# Fitting a nanobody to a thioredoxin family protein

How do you cover an oily patch that is surrounded by charges? This site on a thioredoxin family protein from Fusobacteriales presents tryptophan, phenylalanine, methionine and valine alongside glutamates and arginines. A binder has to fit the nonpolar groups without stranding the charged ones away from water or a partner.

Here a script mutates a nanobody, and each round is compared with the template, meaning the best design so far. All structures and outcomes are computed predictions, and none has been tested in the lab.

The target: MLKQLFLDGFSFENFIQISSQEEKGLVKEIQNNIKFSDENLERIKKINKEIFIVTSVETWCPFARVFSTTMNEVAKINNKIKLSFITMGRGTFTSGTILEISEDDFVVPTAIITDETFETKKSFIGYPEVYKNGFKGERLNYFKGEKTELIINEILEKIEELN

The starting nanobody: QVQLVESGGGLVQAGGSLRLSCAASGFISDVIVLAWYRQAPGKEREWVAAITLDEGSTRYADSVKGRFTISRDNAKNTVYLQMNSLKPEDTAVYYCNVLSLDSGGKLKMYWGQGTQVTVSA

The two are predicted to dock like this:
């Protein structure tokens, strides 16, 4: 199930092609604001096994936009990180089943992170755990891509936890 | 326990029009997106239209652009989908959908129970 779900998804480029000109501009703003610490650059480069990430997204969702854009920039640094995107409609009944999330609780973005076995998995849901008690005035900064290191840290932690 | 309730569905001939409504039974904090989805038998639920409140913009799936219009009446806490030039392929159950952040900062997704739209040739 998970492997086929990854193979059936679309690329980040195709996701952007169906976005509005306004949404493409927001993606560009995020790309311009993404910064990689030296520590995280090294963590990304050290990944030496294939990592597969299938993410449920929608073009209208600002949380999905910042996550998917950040992951696309990460994947440019190390081609061992493979990305695939699916709609919320598909994700609710596929990724939701895999992660044991009910239809009513499923949100975008929801990412499944796995290795080449497609059996061991981790997830990223919504936004970084640091925001579990609210954004406290940081929501617009987050949407602009000014907090992407928080996303990167969590994804790298989950990749490292696969082994 | 907030519920979304859709209305306005029904049977219509191709080329006709329908207006769907969606009302919330109570308060939803910090609404981010209001959307319509649809699901035809044997198909995946697909996005139709959305309003993003922070950006104040409307968006449409390519299959409905120029024919459907999403709007809202914030005073009545109601979302509308005006559907014109209906085609048989528009036949589906239409769902209202709300993305919000609750007071604890958690993303919440609300779905209605759906309203049937049937477009005959």
């Amino acid at each position: 199930m998970l492997k086929q779900l990854f193979l059936d998804g679309f690329s980040f480029e195709n996701f952007i092609q169906i976005s509005s000109q306004e949404e493409k501009g927001l993606v560009k703003e995020i790309q311009n604001n993404i910064k990689f610490s030296d520590e995280n650059l090294e963590r990304i480069k050290k990944i030496n096994k294939e990592i597969f990430i299938v993410t449920s997204v929608e073009t209208w969702c600002p949380f999905a936009r910042v996550f998917s854009t950040t992951m696309n920039e990460v994947a440019k640094i190390n081609n061992k990180i493979k990305l695939s995107f699916i709609t919320m409609g598909r994700g609710t009944f596929t990724s939701g089943t895999i992660l044991e999330i009910s239809e009513d609780d499923f949100v975008v973005p929801t990412a499944i992170i796995t290795d080449e076995t497609f059996e061991t998995k981790k997830s990223f849901i919504g936004y970084p755990e640091v925001y579990k008690n609210g954004f406290k005035g940081e929501r617009l900064n987050y949407f602009k891509g000014e907090k992407t290191e928080l996303i990167i840290n969590e994804i790298l932690e989950k990749i490292e936890e696969l082994n | 326990q907030v519920q979304l309730v859709e209305s306005g569905g029904g049977l219509v001939q191709a080329g006709g029009s329908l207006r769907l409504s969606c009302a919330a039974s109570g308060f939803i904090s910090d609404v981010i997106v209001l959307a319509w989805y649809r699901q035809a038998p044997g198909k995946e639920r697909e996005w139709v239209a959305a309003i993003t409140l922070d950006e104040g913009s409307t968006r449409y799936a390519d299959s409905v652009k120029g024919r459907f219009t999403i709007s809202r009446d914030n005073a009545k806490n109601t979302v509308y989908l005006q559907m014109n030039s209906l085609k048989p392929e528009d036949t589906a159950v239409y769902y209202c959908n709300v993305l919000s952040l609750d007071s604890g900062g958690k993303l919440k997704m609300y779905w209605g129970q759906g309203t049937q739209v049937t477009v005959s040739a």

Numbering runs sequentially along each chain, without an antibody scheme. Mutations are always in the nanobody, whose binding loops are CDR1, CDR2 and CDR3.

## Round 1: G104S

G104, in CDR3, only grazes the target's K132, N133 and G134. With serine there, predicted binding is about the same, and the template stays. Serine skims the same residues, and its hydroxyl finds no steady partner.

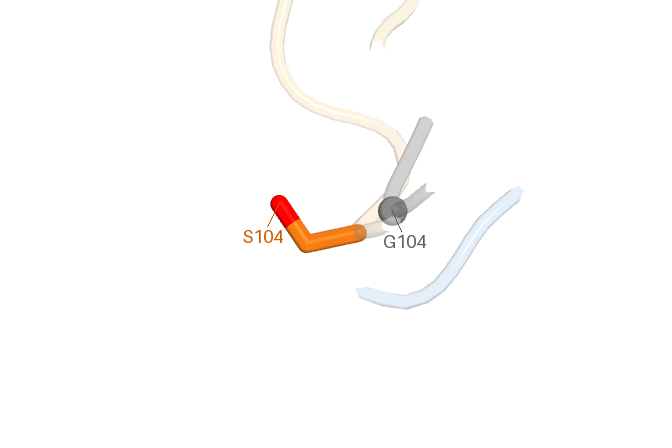
G104S, with no target residue near enough to draw; close-ups show the old side chain in gray, the new one in orange and any target residues in blue. In every panel, a dashed line is a polar contact in that particular model; some don't hold up in repeat predictions, and the text doesn't count them.

## Round 2: I32A

I32, in CDR1, rests against the target's F63. Cut back to alanine, the design is predicted to bind far worse and is dropped. It cannot be placed reliably on the target. The likely reason is that a lone methyl group cannot cover the ring as isoleucine does.

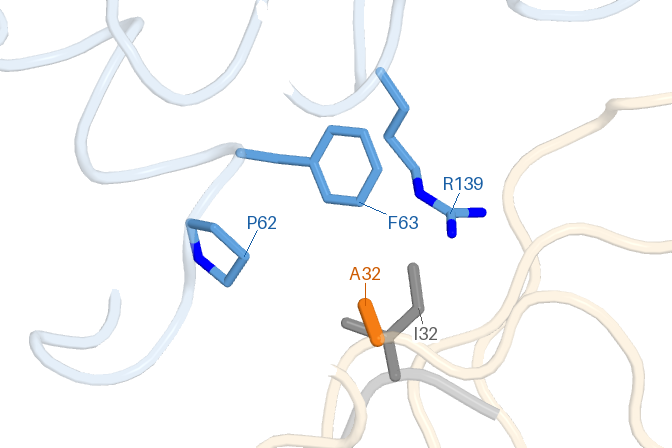
I32A beside the target's P62, F63 and R139.

## Round 3: D54N

D54, in CDR2, forms a salt bridge with the target's R139, and asparagine keeps its shape while removing its charge. Predicted binding hardly moves, so D54 stays. The amide only brushes the target's R139, L140 and F143, and the nanobody's R59 loses its bridge to target E22. Both bridges seem dispensable, perhaps because water competes for them.

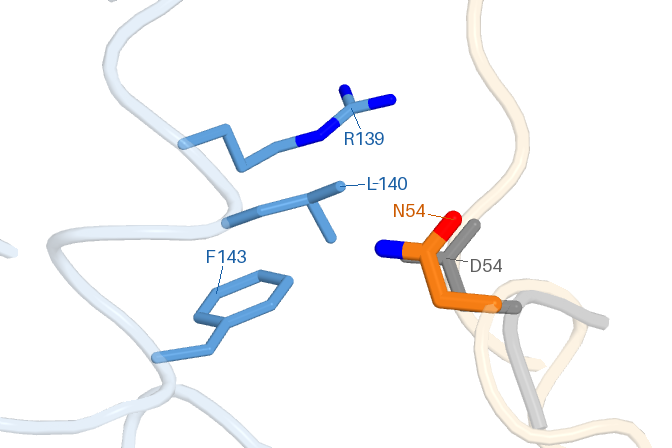
D54N with the target's R139, L140 and F143.

## Round 4: G104M

G104, at the fringe of the target's K132 to G134 loop, now becomes methionine. The variant is predicted to bind about as well as the template and is not kept. Even this long side chain makes only glancing contact, suggesting that it points toward solvent.

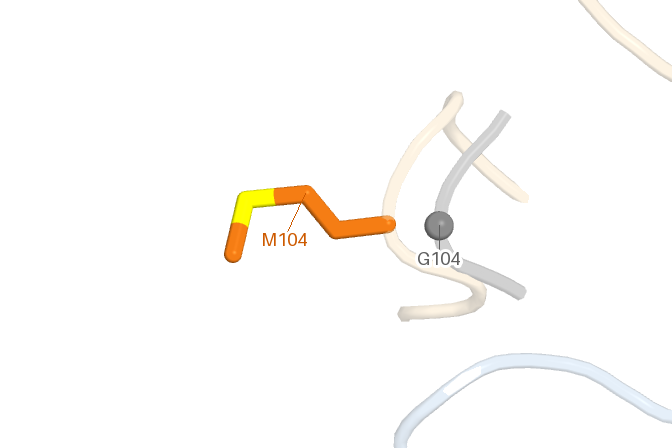
G104M, with no target residue close enough to show.

## Round 5: T52W, G105I and M109E

T52, in CDR2, lightly contacts the target's W60. In CDR3, G105 makes a backbone hydrogen bond to target Y127, and M109 lies against target M88 and V107. Together, the mutations are predicted to bind far worse and are discarded. No dependable complex emerges. Putting glutamate against nonpolar neighbors is a plausible cost, but so is the added bulk at 52 or 105.

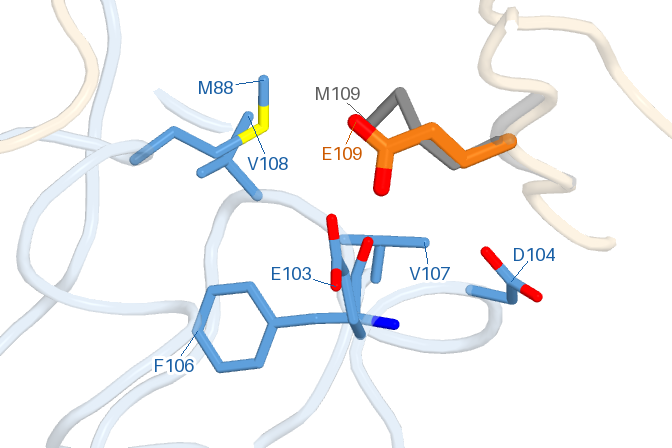
M109E laid onto the earlier design's pose, near target residues including M88, D104 and V107.

## Round 6: L101K

L101, in CDR3, leans on the target's F63 and R139. The lysine variant is predicted to bind far worse, and leucine stays. The new contacts are uncertain, but a positive charge probably suits neither the oily surface of F63 nor the like charge of R139.

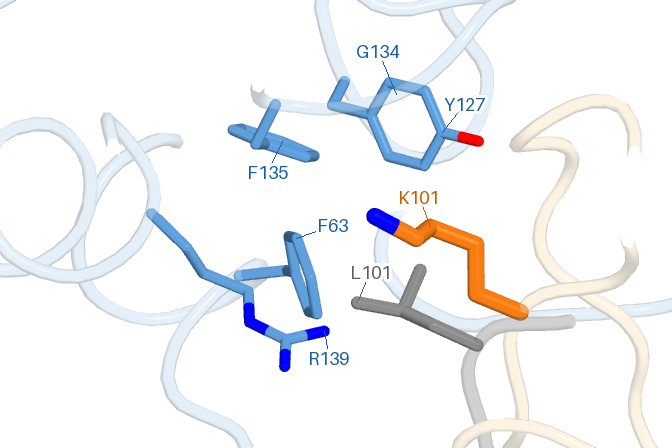
L101K among the target's F63, Y127, G134, F135 and R139.

## Round 7: I32L, E55F and R59H

I32 contacts the target's F63. In CDR2, E55 pairs with target R65, while R59 bridges to target E22 and E23 and lies against W60; each also has a like charge nearby. The combination is predicted to bind worse and is set aside. Its placement is unclear, and the cost could come from lost charge pairs, altered branching at 32, or both.

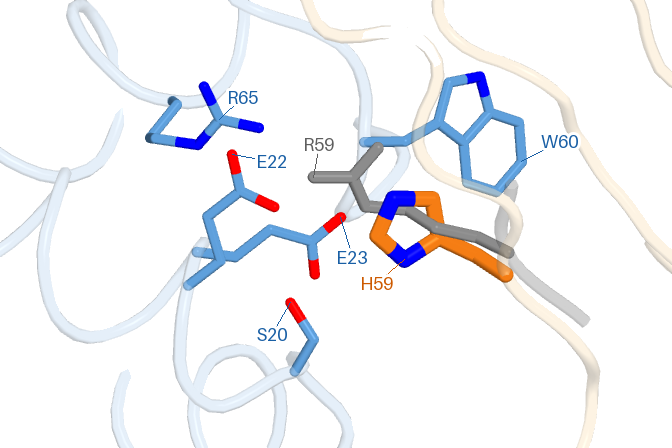
R59H with the target's S20, E22, E23, W60 and R65.

## Round 8: D30R, G104E and M109F

D30, in CDR1, makes a salt bridge to the target's R139. G104 skirts the target loop around N133, and M109 covers target M88 and V107. Predicted binding is worse with these mutations, so the template holds. Without a trustworthy arrangement to inspect, repulsion between the new arginine and R139 is one guess, and a poorly fitting ring at 109 is another.

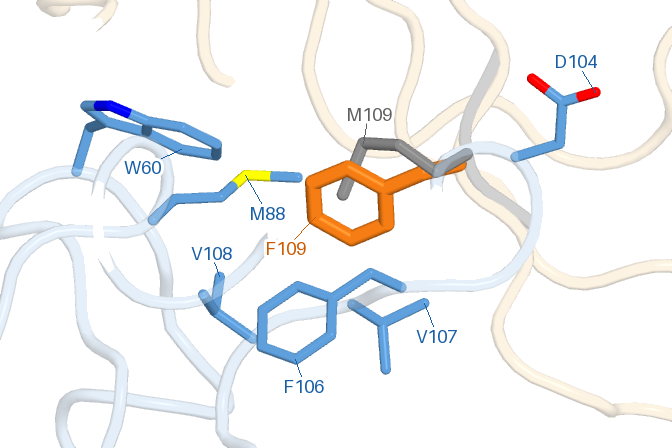
M109F near target residues including W60, M88 and V107.

## Round 9: V33F, L99V and G104S

V33, in CDR1, sits against the target's W60. L99, in CDR3, just reaches target W60 and C61, and G104 remains peripheral. This variant is predicted to bind worse and is dropped, with no clear binding geometry. Since G104S alone is neutral, suspicion falls on crowding at 33 or shortened reach at 99.

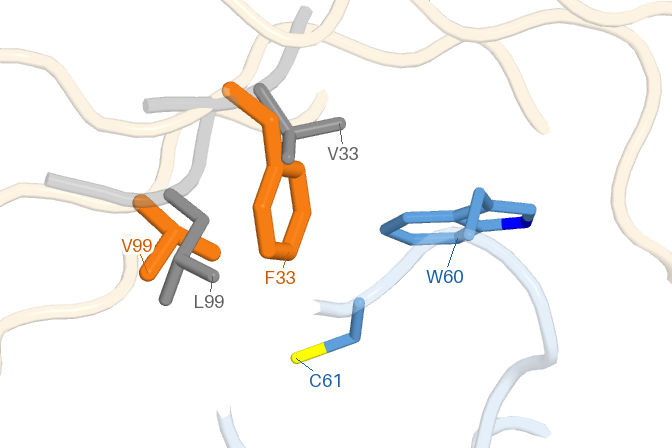
V33F and L99V beside the target's W60 and C61.

## Round 10: S57D

S57, in CDR2, has a faint contact with the target's E22. Aspartate leaves predicted binding essentially unchanged and is not adopted. It sets a negative charge near E22, which loses its bridge to the nanobody's R59. Water may screen the repulsion at this edge.

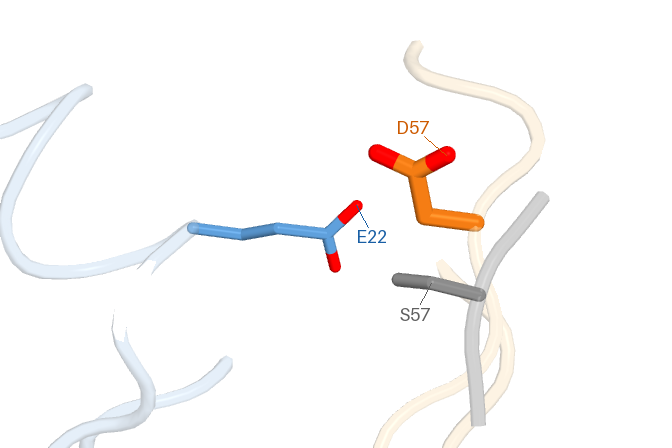
S57D next to the target's E22.

## Round 11: S100A, G104S and G105D

In CDR3, S100 has no lasting target contact, G104 has only slight ones, and the G105 backbone bonds to target Y127. The prediction comes out about level, and the template is retained. The new aspartate meets target G134 and hydrogen bonds to the backbone of F135, while positions 100 and 104 hold no steady contact. Losses may offset this gain: the backbone bonds from nanobody residues 105 and 106 to Y127 disappear, as does the contact between nanobody L107 and target G126.

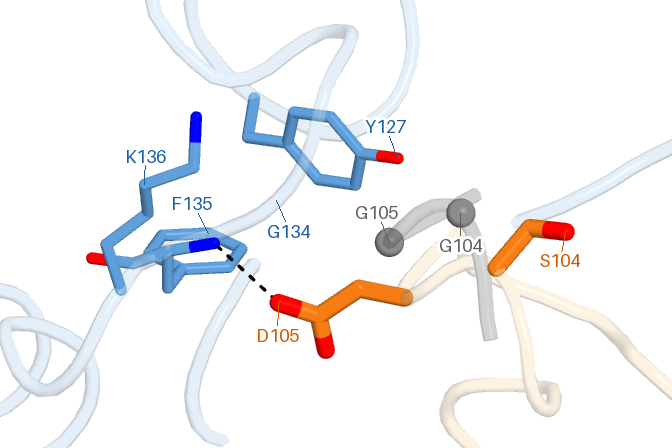
G105D and G104S with the target's Y127, G134, F135 and K136.

## Round 12: I32K, E55R and N97Y

I32 covers the target's F63, E55 pairs with target R65, and N97, in CDR3, grazes target M88. The trio is predicted to bind far worse and is rejected. No reliable complex is available to explain why. Lysine on a nonpolar patch and arginine facing arginine are both plausible penalties, and the tyrosine's part is unknown.

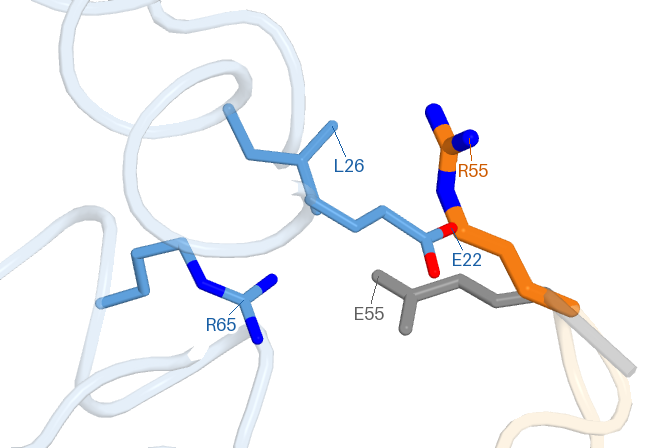
E55R with the target's E22, L26 and R65.

## Round 13: L99F

L99 makes only marginal contact with the target's W60 and C61. With phenylalanine, the design is predicted to bind far better and becomes the template.

The ring presses against the target's W60, C61, F63 and V107, apparently filling a nonpolar hollow that leucine leaves partly empty. Burying such surfaces releases water without the cost of burying a charge. Elsewhere, the nanobody's S57 gains a hydrogen bond to target E22, and its K106 loses the backbone bond to target Y127.

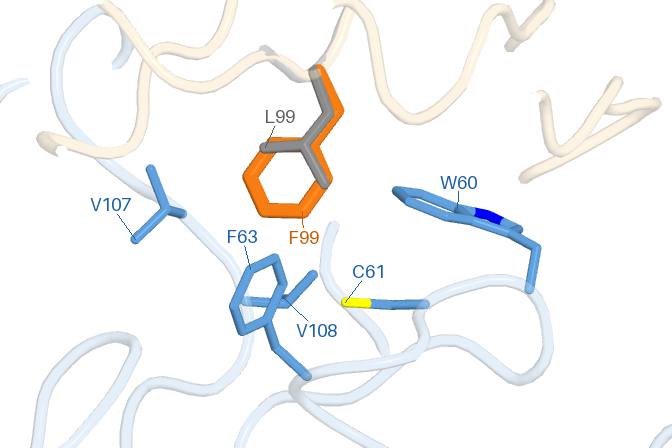
L99F among the target's W60, C61, F63, V107 and V108.

## Round 14: V33A

V33 touches the target's W60, as the nanobody's F99 now does. The alanine variant is predicted to bind better and is carried forward. A33 still meets W60, although the nanobody's framework residue Y37 no longer rests on that ring. No added contact explains the gain; a smaller side chain may let the tryptophan settle more comfortably.

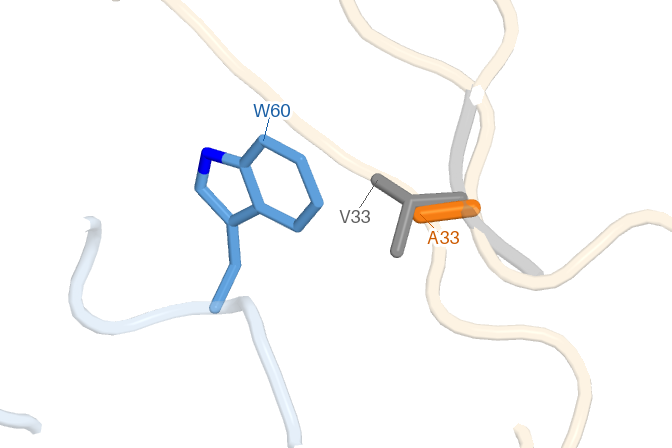
V33A beside the target's W60.

## Round 15: K108R

K108, in CDR3, brushes the target's V107. Swapping it for arginine makes no real difference to predicted binding, so lysine stays. The arginine preserves the charge and finds no consistent partner in this design.

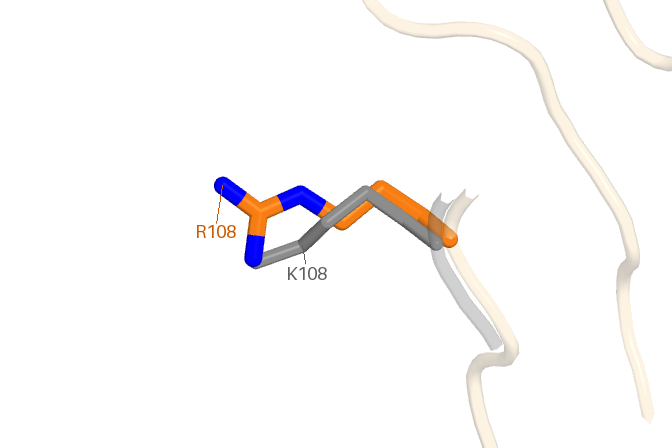
K108R, with no target residue within drawing distance.

## Round 16: T52I, G105N and K108R

In the current template, T52 lies against the target's W60, G105 bonds through its backbone to target Y127, and K108 skims target V107. The three mutations together are predicted to bind better, giving a new template.

I52 offers W60 a fully nonpolar side chain. N105 keeps the backbone bond, adds hydrogen bonds to target Y127 and the backbone of Y131, and nestles against N133 and G134. R108 now forms a salt bridge with the target's D105. Elsewhere, nanobody R59 settles against target E22, while S57 loses its bond to E22 and I32 loses contact with target P62. Because K108R alone is neutral, the gain probably needs at least one of the other mutations, but their shares cannot be separated.

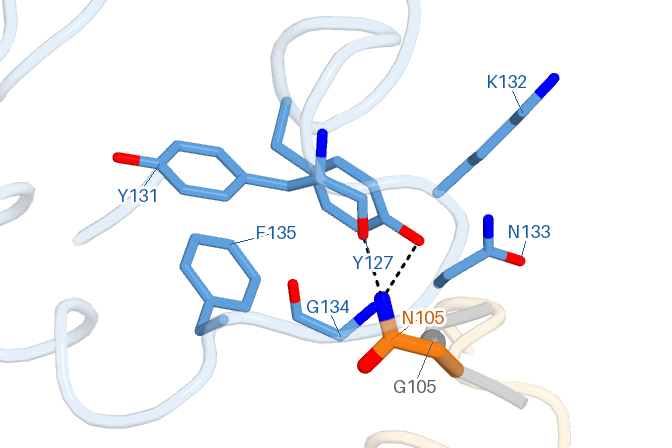
G105N with the target's Y127 and residues Y131 through F135.

## Round 17: R59Y

R59 lies across the target's E22, E23 and W60, bridging to both glutamates but sitting near the target's positive R65. Tyrosine is predicted to bind about equally well, and the template is unchanged. The ring covers the same residues without the charge interactions. Nanobody S57 regains its bond to E22, and D54 loses contact with target F143. Covering this surface may matter more than carrying a charge.

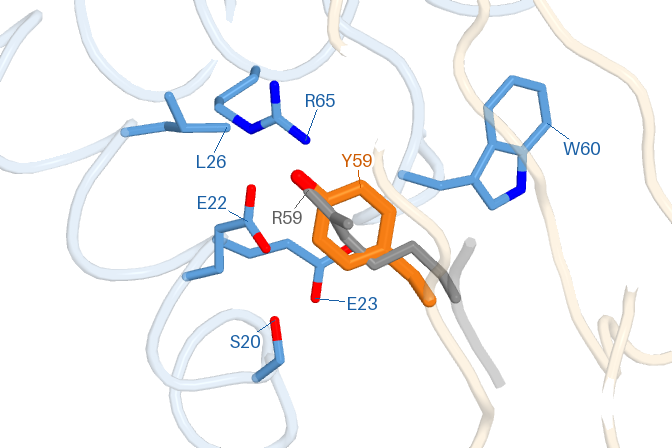
R59Y near target residues including E22, E23, W60 and R65.

## Round 18: F99M

F99 sits against the target's W60, C61 and F63. With methionine, predicted binding is much the same, so phenylalanine stays. Methionine reaches the same residues, while nanobody I32 gains contact with target R139 and L107 loses target G126 and Y127. The position seems to need nonpolar reach more than aromaticity, since methionine is similar to leucine in volume but extends farther.

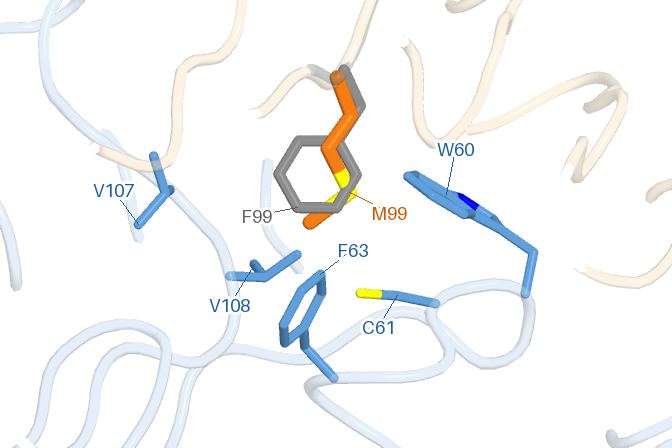
F99M among the target's W60, C61, F63, V107 and V108.

## The final design: V33A, T52I, L99F, G105N and K108R

The best design is the template from round 16. It is predicted to bind far better than the starting nanobody, and its interface is modelled with confidence.

Its sequence: QVQLVESGGGLVQAGGSLRLSCAASGFISDVIALAWYRQAPGKEREWVAAIILDEGSTRYADSVKGRFTISRDNAKNTVYLQMNSLKPEDTAVYYCNVFSLDSGNKLRMYWGQGTQVTVSA

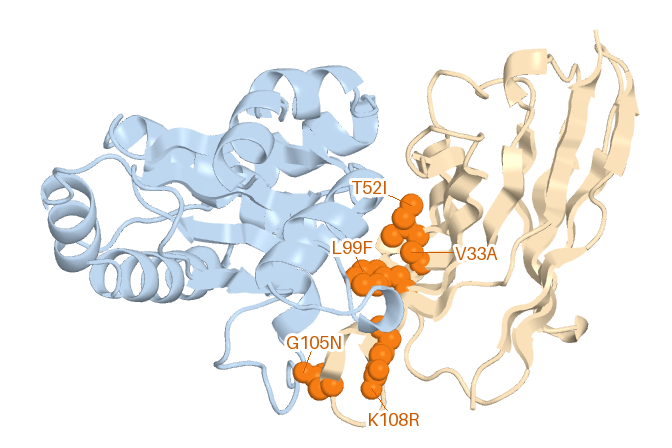
The whole final complex, with the target in pale blue, the nanobody in pale orange and side chains that differ from the start as orange spheres.

## What this target wants

The predictions favor a closely fitted nonpolar center over the target's W60, C61 and F63. On the nanobody, that means a far-reaching hydrophobic residue at 99, either phenylalanine or methionine, a small one at 33, and substantial nonpolar side chains at 32 and 101. The nanobody's W47, A50 and I52 also surround target W60, to which Y37 hydrogen bonds. Its L107, M109 and W111 extend the cover across target V107 and M88.

Around that center, the favored design uses polar groups: asparagine at 105 to hydrogen bond with the target's Y127 and Y131, and arginine at 108 to pair with the target's D105. Their predicted benefit is seen only together with I52. Other edge positions are forgiving, as 54 and 59 can each lose their charge, 57 accepts aspartate, and 104 accepts serine or methionine.

The predictions argue most directly against shrinking 32 to alanine or putting lysine at 101. With less certainty, because the mutations come in groups, they also disfavor a charge at 32 or 109, a bulky ring at 33, and arginines facing the target's R65 or R139.